How a three-helix minibinder meets an Xcc1710-like domain

The most distinctive feature of this site is an arginine on a target helix: its long side chain offers a greasy surface to pack against and a positive charge to pair with. The target is the Xcc1710-like domain-containing protein from Maricaulaceae, and the binder is a 76-residue minibinder. The structures and the effects on binding described here all come from computation; they are reasonable guesses, not measurements.

Target sequence: MPPRAPAYQVPPIDAFGDGGFRIGGVRHEGAIALVDGAVRAWPVGEDPKALAVSDFETFLNPDDKPDVVVLGLGAKVVHPPAAVRQAFLDAGVGLEALDTPAACRVYNILAGEARRVWAALIAV
Starting binder sequence: QRRRRRRFNAEAFRERLRNDGGFGAFGFTDEEFDSFFRRLRERLRNLDGLDSDDEVYRIFAVIFRVFYRIRLRRRQ

Modelled complex:
Amino acid sequence: MPPRAPAYQVPPIDAFGDGGFRIGGVRHEGAIALVDGAVRAWPVGEDPKALAVSDFETFLNPDDKPDVVVLGLGAKVVHPPAAVRQAFLDAGVGLEALDTPAACRVYNILAGEARRVWAALIAV
Amino acid sequence: QRRRRRRFNAEAFRERLRNDGGFGAFGFTDEEFDSFFRRLRERLRNLDGLDSDDEVYRIFAVIFRVFYRIRLRRRQ
């Protein structure tokens, strides 16, 4: 097995639930964005169908694109709004949408494989 | 209420992913598939709490799609 590239090491998502997340041992309430390991509040509501393109400004014009943005859409498997998916396509930024529990698992796996993964996660 | 933990059958999962056109449809050779699957096998043990083979399949299908997209970006 080839060694992982040491240049991308970010704290994992240790836990999710009860309206928040634990990242690298630190509790964060509500929806979050993860950008190269930095946790930011993501001021969106709990309804994934209400997400708009403007909610993704941080992700859509990066100077240096991540390998993928993982989008956690809450407790149930749903599709993001078509306009959001189209905006990611137009920007050339990969998007993978899942329910939030699955998104957290995907995020941890990709980060553990030293892939440059960002996330936008509605809390459950 | 405590759910019984099912033993994850990695070989059956590998065959499902292969038969559904996963790596073949994404342009991976059999050797590349086996290499990626061996590396990710340790992470299969870290999926405690998953309730069904369909949930595990969905997660790994996304993982392999991401690897394919990265591969395409880096060929040029």

That arginine is the target's Arg105. Beside it on the target lie a nonpolar strip (Leu98, Val106, Ile109, Leu110) and several acids (Asp67, Glu96, Asp99, Glu113). In the starting model, the binder's helix 3 ran along this surface, with Ile59, Val62, Ile63 and Val66 on the nonpolar strip and Arg58, Arg65 and Arg73 paired with target acids. Helix 2 placed Arg39 and Arg43 near the target's Glu113, and the loop between the helices set Leu50 against Arg105.

The first step combined F36L and R38D, on helix 2 and away from the target, with F67E on helix 3. Phe67 had packed on the target's Leu110, Glu113 and Arg115. The new design was expected to enhance affinity, and became the template. Glu67 formed a salt bridge with the target's Arg115, a plausible gain from opposite charges, though the three edits were not separated.

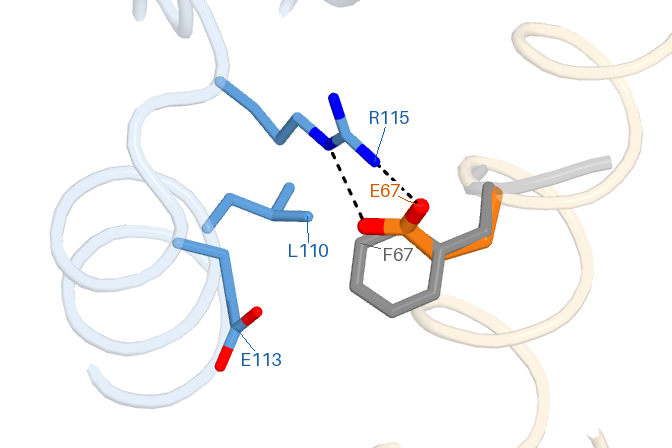
Close-up of F67E, with the old side chain gray, the new one orange, and the target's Leu110, Glu113 and Arg115 blue. In every panel, a dashed line is a polar contact in that particular model; a bond that most other predictions lack is treated as absent in the text.

The next step changed three helix 3 residues: R58H, R65Y and E67R. Arg58 had paired with the target's Asp99 and packed on its Val77, Arg65 had paired with Glu96, and Glu67 with Arg115. The variant was predicted to bind far more weakly, so the template stood. The model could not place it reliably, leaving no new contacts to read. All three edits removed charge pairs, and E67R set positive against positive, which may have contributed.

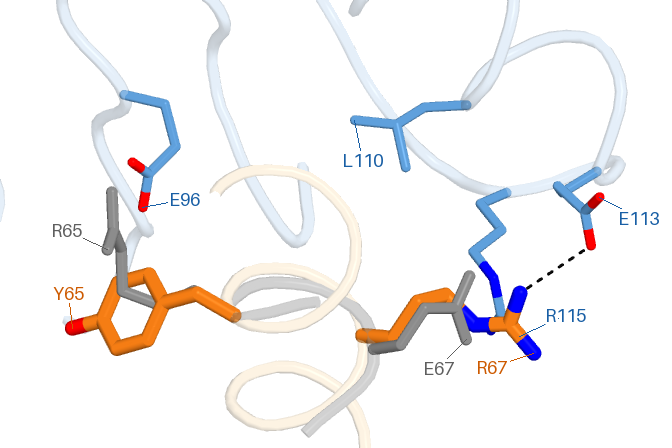
Close-up of R65Y and E67R beside the target's Glu96, Leu110, Glu113 and Arg115.

Then came L47M and L50V in the loop and V62T on helix 3. Leu47 had only grazed the target's Arg105, Leu50 had packed on it, and Val62 had packed on Glu96, Leu98 and Val106. Tighter binding was predicted, and this design became the template. Met47 now packed on Arg105 and Ile109, while Val50 and Thr62 kept their predecessors' contacts. Methionine's longer side chain may have helped, but the edits came together.

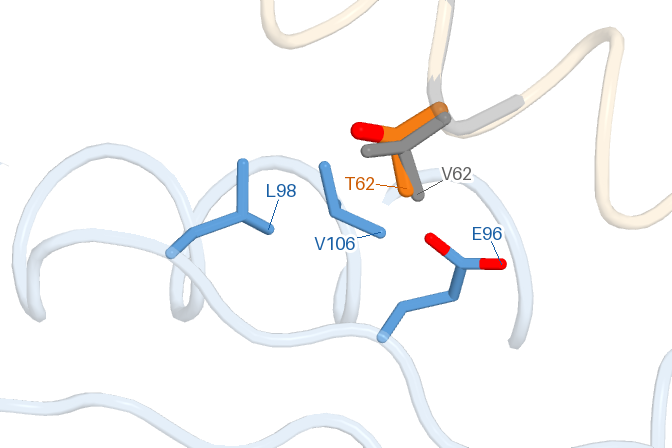
Close-up of V62T with the target's Glu96, Leu98 and Val106.

The following step altered the helix 3 face with I59Y, T62D and I63M. Ile59 had packed on the target's Ala102, Arg105 and Val106, and Ile63 on Val106, Ile109 and Leu110. The variant was expected to reduce affinity and was dropped. Tyr59 reached only Ile109, Asp62 kept only Leu98, and the loop's Val50 lost Arg105. Tyrosine's bulk and aspartate's charge probably suited this largely nonpolar patch poorly.

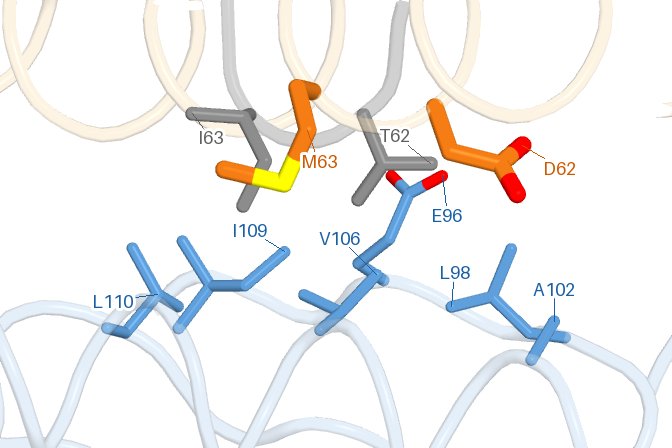
Close-up of T62D and I63M among the target's Glu96, Leu98, Ala102, Val106, Ile109 and Leu110.

Another helix 3 set followed: I59L, T62N and V66D. Val66 had packed on the target's Val68, Glu96 and Leu110. Predicted affinity fell heavily, and the template was kept. With no dependable placement, the contacts cannot explain the drop; a likely contributor is V66D, which would put a negative charge near the target's Glu96.

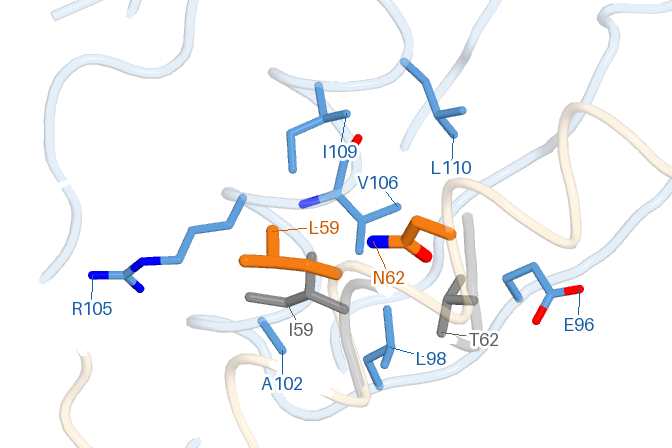
I59L and T62N, laid onto the earlier design's pose, near the target's Glu96, Leu98, Ala102, Arg105, Val106, Ile109 and Leu110.

R58F, E67L and I70M were tried next, all on helix 3. Ile70 had packed on the target's Asp67 and Arg115. This variant, too, was predicted to bind much more weakly, and was not carried forward. Phe58 packed on Leu98, Leu67 on Leu110 and Glu113, and Met70 on Asp67, Ala114 and Val117. The added nonpolar contacts apparently did not repay the lost salt bridges to Asp99 and Arg115.

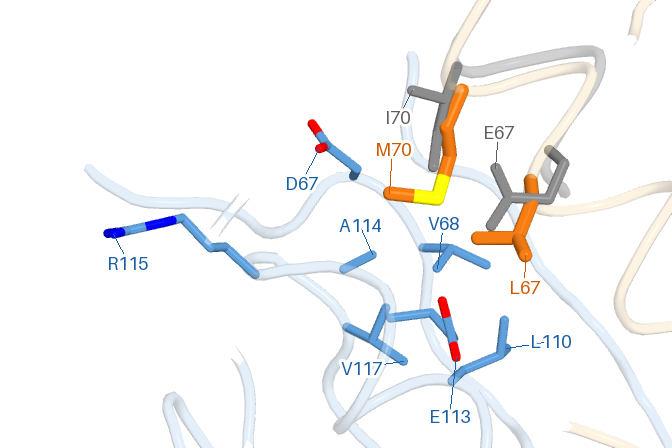
Close-up of E67L and I70M with the target's Asp67, Val68, Leu110, Glu113, Ala114, Arg115 and Val117.

The next step trimmed side chains with V50T in the loop and R58A and R73N on helix 3. Arg73 had only brushed the target's Pro66 and Asp67 in this template. Weaker binding was predicted, and the template remained. Thr50 and Asn73 made no steady contact, and Ala58 merely grazed Leu98. The binder's Asp51 gained a salt bridge with Arg105, but that evidently did not make up for the losses, among them Arg58's charge pair.

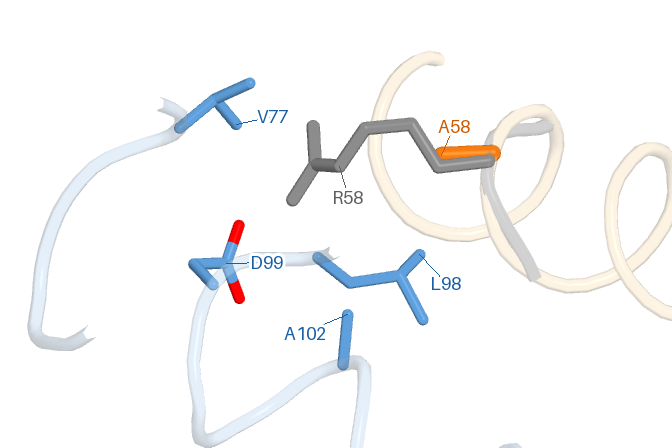
Close-up of R58A and the target's Val77, Leu98, Asp99 and Ala102.

R39N on helix 2, G49H and V50Q in the loop, and R73L on helix 3 were then combined. Arg39 had held a salt bridge with the target's Glu113, and Gly49 had lightly touched Arg105. The set was expected to reduce affinity and was set aside. Asn39, His49 and Gln50 all lacked steady contacts, while Leu73 packed on Asp67. Losing the positive charge opposite Glu113 is one likely cost.

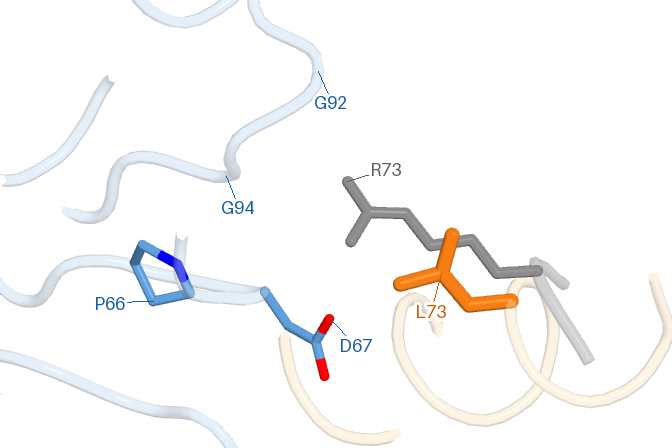
Close-up of R73L near the target's Pro66, Asp67, Gly92 and Gly94.

A related step joined R39H and V50Q to two helix 3 edits, R58V and I59V. The computed result was again weaker binding, and the template did not change. His39 hydrogen-bonded to the target's Glu113, and Val59 kept all of Ile59's contacts, but Gln50 lost Arg105 and Val58 only grazed Leu98. Here too, the missing charge pair with Asp99 is a reasonable suspect.

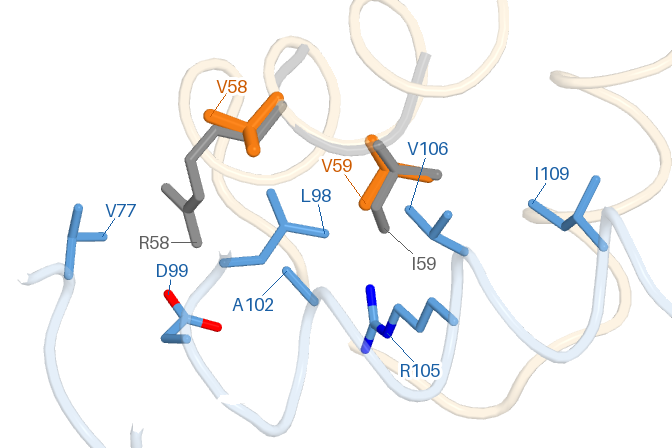
Close-up of R58V and I59V with the target's Val77, Leu98, Asp99, Ala102, Arg105, Val106 and Ile109.

Three arginines of helix 3 were replaced next, by R65H, R73W and R74Q. Arg74 had sat close to the target's Arg115, an unfavorable pairing of like charges. Even so, the variant was predicted to bind more weakly and was left behind. His65 kept a hydrogen bond to Glu96, Trp73 packed on Gly92, and Gln74 barely met Arg115. The contacts do not clearly explain the decline, though Arg58 lost its packing on Val77.

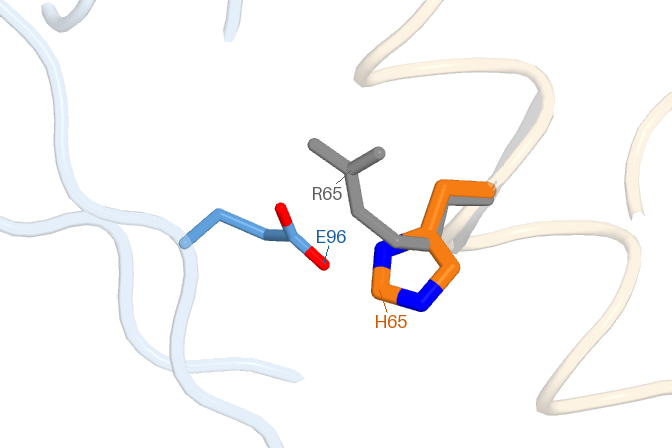
Close-up of R65H beside the target's Glu96.

The next step made R39I and L40A on helix 2 and E55L on helix 3. Leu40 had only brushed the target's Ile109, while Glu55 had formed a salt bridge with Arg105. A drop in affinity was expected, so the template stayed. Ile39 still packed on Glu113 and Leu55 packed on Ala102, but Ala40 had no steady contact. Two charge pairs had been exchanged for nonpolar packing, probably a poor trade.

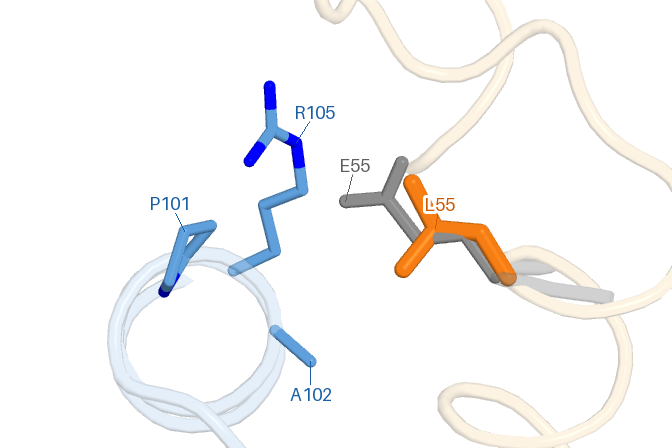
Close-up of E55L with the target's Pro101, Ala102 and Arg105.

Two loop edits, M47L and V50Y, were then paired with V66K on helix 3. Met47 and Val50 had packed on the target's Arg105, and Val66 on the nonpolar surface around Val68 and Leu110. The prediction was far weaker binding, and the edits were discarded. No trustworthy placement emerged, so the cause stays open; a charged lysine in a mainly nonpolar spot is one candidate.

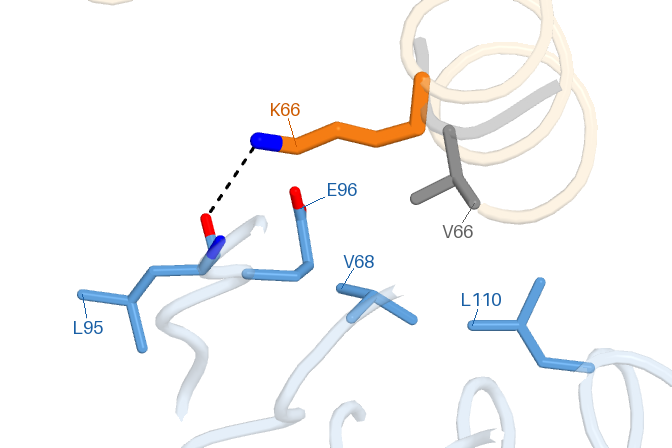
Close-up of V66K near the target's Val68, Leu95, Glu96 and Leu110.

E55S, T62Y and R65H, all on helix 3, formed the next set. In the template, these positions met the target's Arg105, the Glu96-Leu98-Val106 patch, and Glu96. Affinity was expected to be reduced severely, and the template held. Tyr62 kept the patch and added a hydrogen bond to Glu96, but Ser55 and His65 lost steady contact and Arg58 lost both Val77 and Asp99. Tyrosine's extra bulk may have disturbed its neighbors.

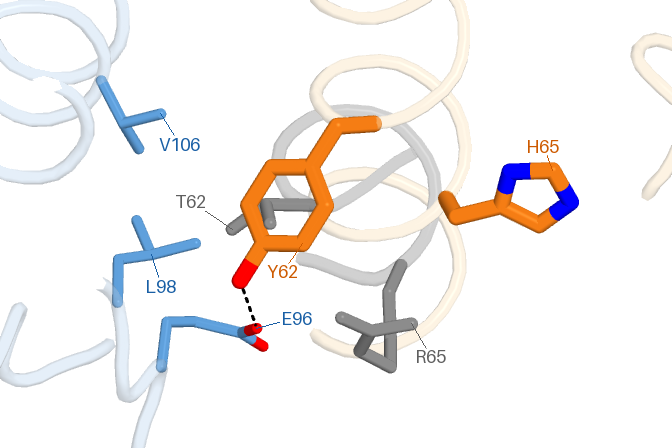
Close-up of T62Y and R65H with the target's Glu96, Leu98 and Val106.

R43T on helix 2, D48P in the loop and E67M on helix 3 came next. Arg43 had paired with the target's Glu113, hydrogen-bonded to the backbone of Gly112 and packed on Ile109. The variant was predicted to bind more weakly, and the template was retained. Thr43 barely reached Ile109, Pro48 kept the backbone hydrogen bond to Arg105, and Met67 packed on Glu113 and Arg115. Short, uncharged threonine could not replace arginine's several contacts, a likely part of the loss.

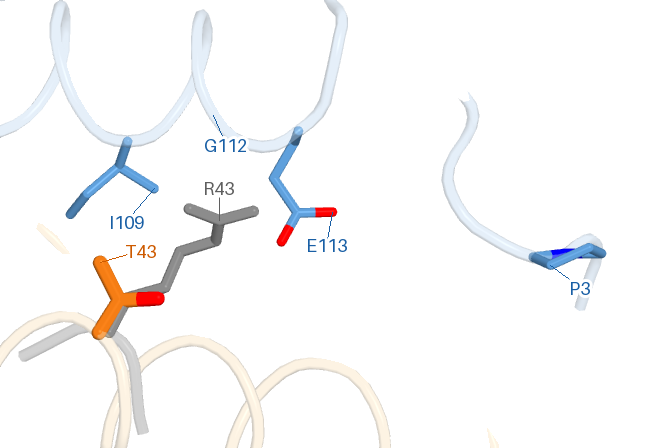
Close-up of R43T with the target's Pro3, Ile109, Gly112 and Glu113.

The next step brought together G24A in a loop and S35D on helix 2, both away from the target, with L40V on helix 2 and I63T on helix 3. Leu40 had brushed Ile109, and Ile63 had packed on Val106, Ile109 and Leu110. This combination was expected to enhance affinity and became the template. Val40 now packed on Ile109, whereas Thr63 only skimmed its three old partners. Better packing at position 40 may have helped, but the contacts do not fully account for the gain.

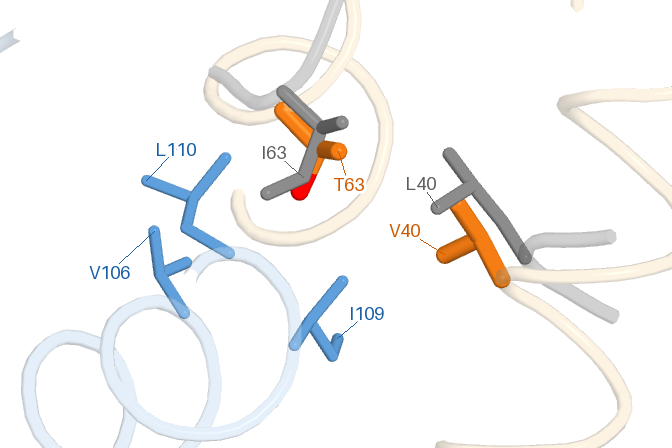
Close-up of L40V and I63T with the target's Val106, Ile109 and Leu110.

R7N, D35S and R43F were then tested. Arg7 and Asp35 had no steady target contacts; Arg43 still bridged to Glu113 and hydrogen-bonded to the backbone of Gly112. Weaker binding was predicted, and the edits were not kept. Phe43 packed on Asn108 and Ile109 but could not supply the lost charge pair, which probably mattered more than the added aromatic surface.

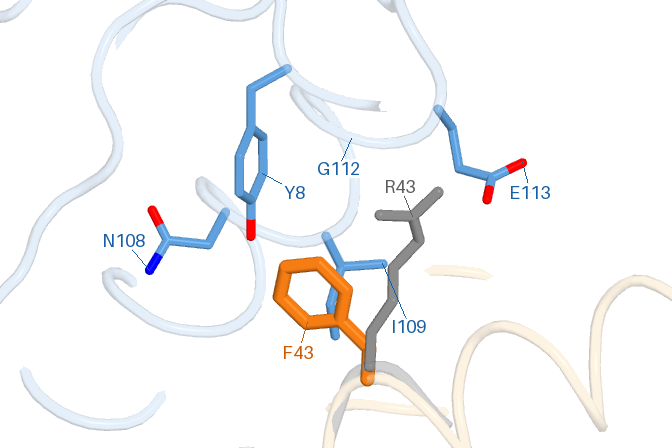
Close-up of R43F with the target's Tyr8, Asn108, Ile109, Gly112 and Glu113.

The overall best was therefore the design that gained G24A, S35D, L40V and I63T on top of the two earlier accepted sets. It is predicted to bind far more tightly than the starting binder.

Final binder sequence: QRRRRRRFNAEAFRERLRNDGGFAAFGFTDEEFDDLFDRVRERLRNMDGVDSDDEVYRIFATTFRVEYRIRLRRRQ

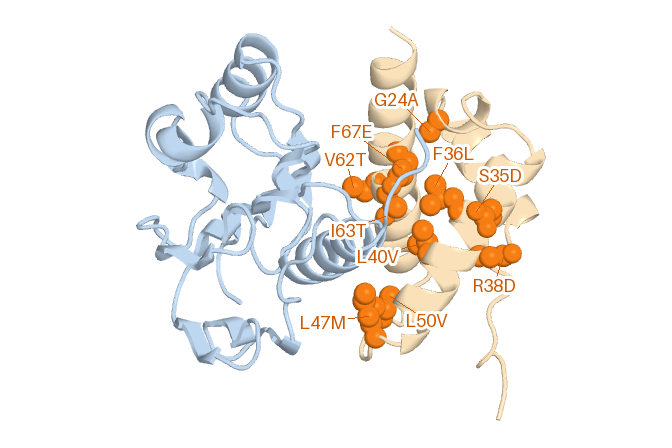
The whole final complex, with the target pale blue, the binder pale orange, and the side chains that differ from the start shown as orange spheres.

What this target wants, as far as the predictions show, is a nonpolar core framed by well-matched charges. On helix 3, the predictions favor arginine at 58 and 65, facing the target's Asp99 and Glu96, and glutamate at 55 and 67, facing Arg105 and Arg115. On helix 2, they favor arginine at 39 and 43, near Glu113. Every set that replaced one of these six was predicted to be weaker, though always in company with other edits.

Between those charges, position 59 suits isoleucine and position 66 valine, against Ala102, Arg105 and Val106 and against Val68 and Leu110 respectively. Position 62 accepted threonine, while sets bringing aspartate, asparagine or tyrosine there fared worse. In the loop, Met47 and a small nonpolar Val50 fit Arg105; threonine and glutamine at 50 lost that contact. Valine at 40 and threonine at 63 arrived together in an improved design, so their separate worth is unknown.

The things to avoid are charges of either sign at 66, uncharged substitutes for the arginines that face acids, and bulky aromatics at 59 or 62. More contact alone is no guarantee: several variants gained nonpolar packing and were still predicted to bind more weakly. Because edits were made in groups, these are preferences to test one at a time, not settled rules.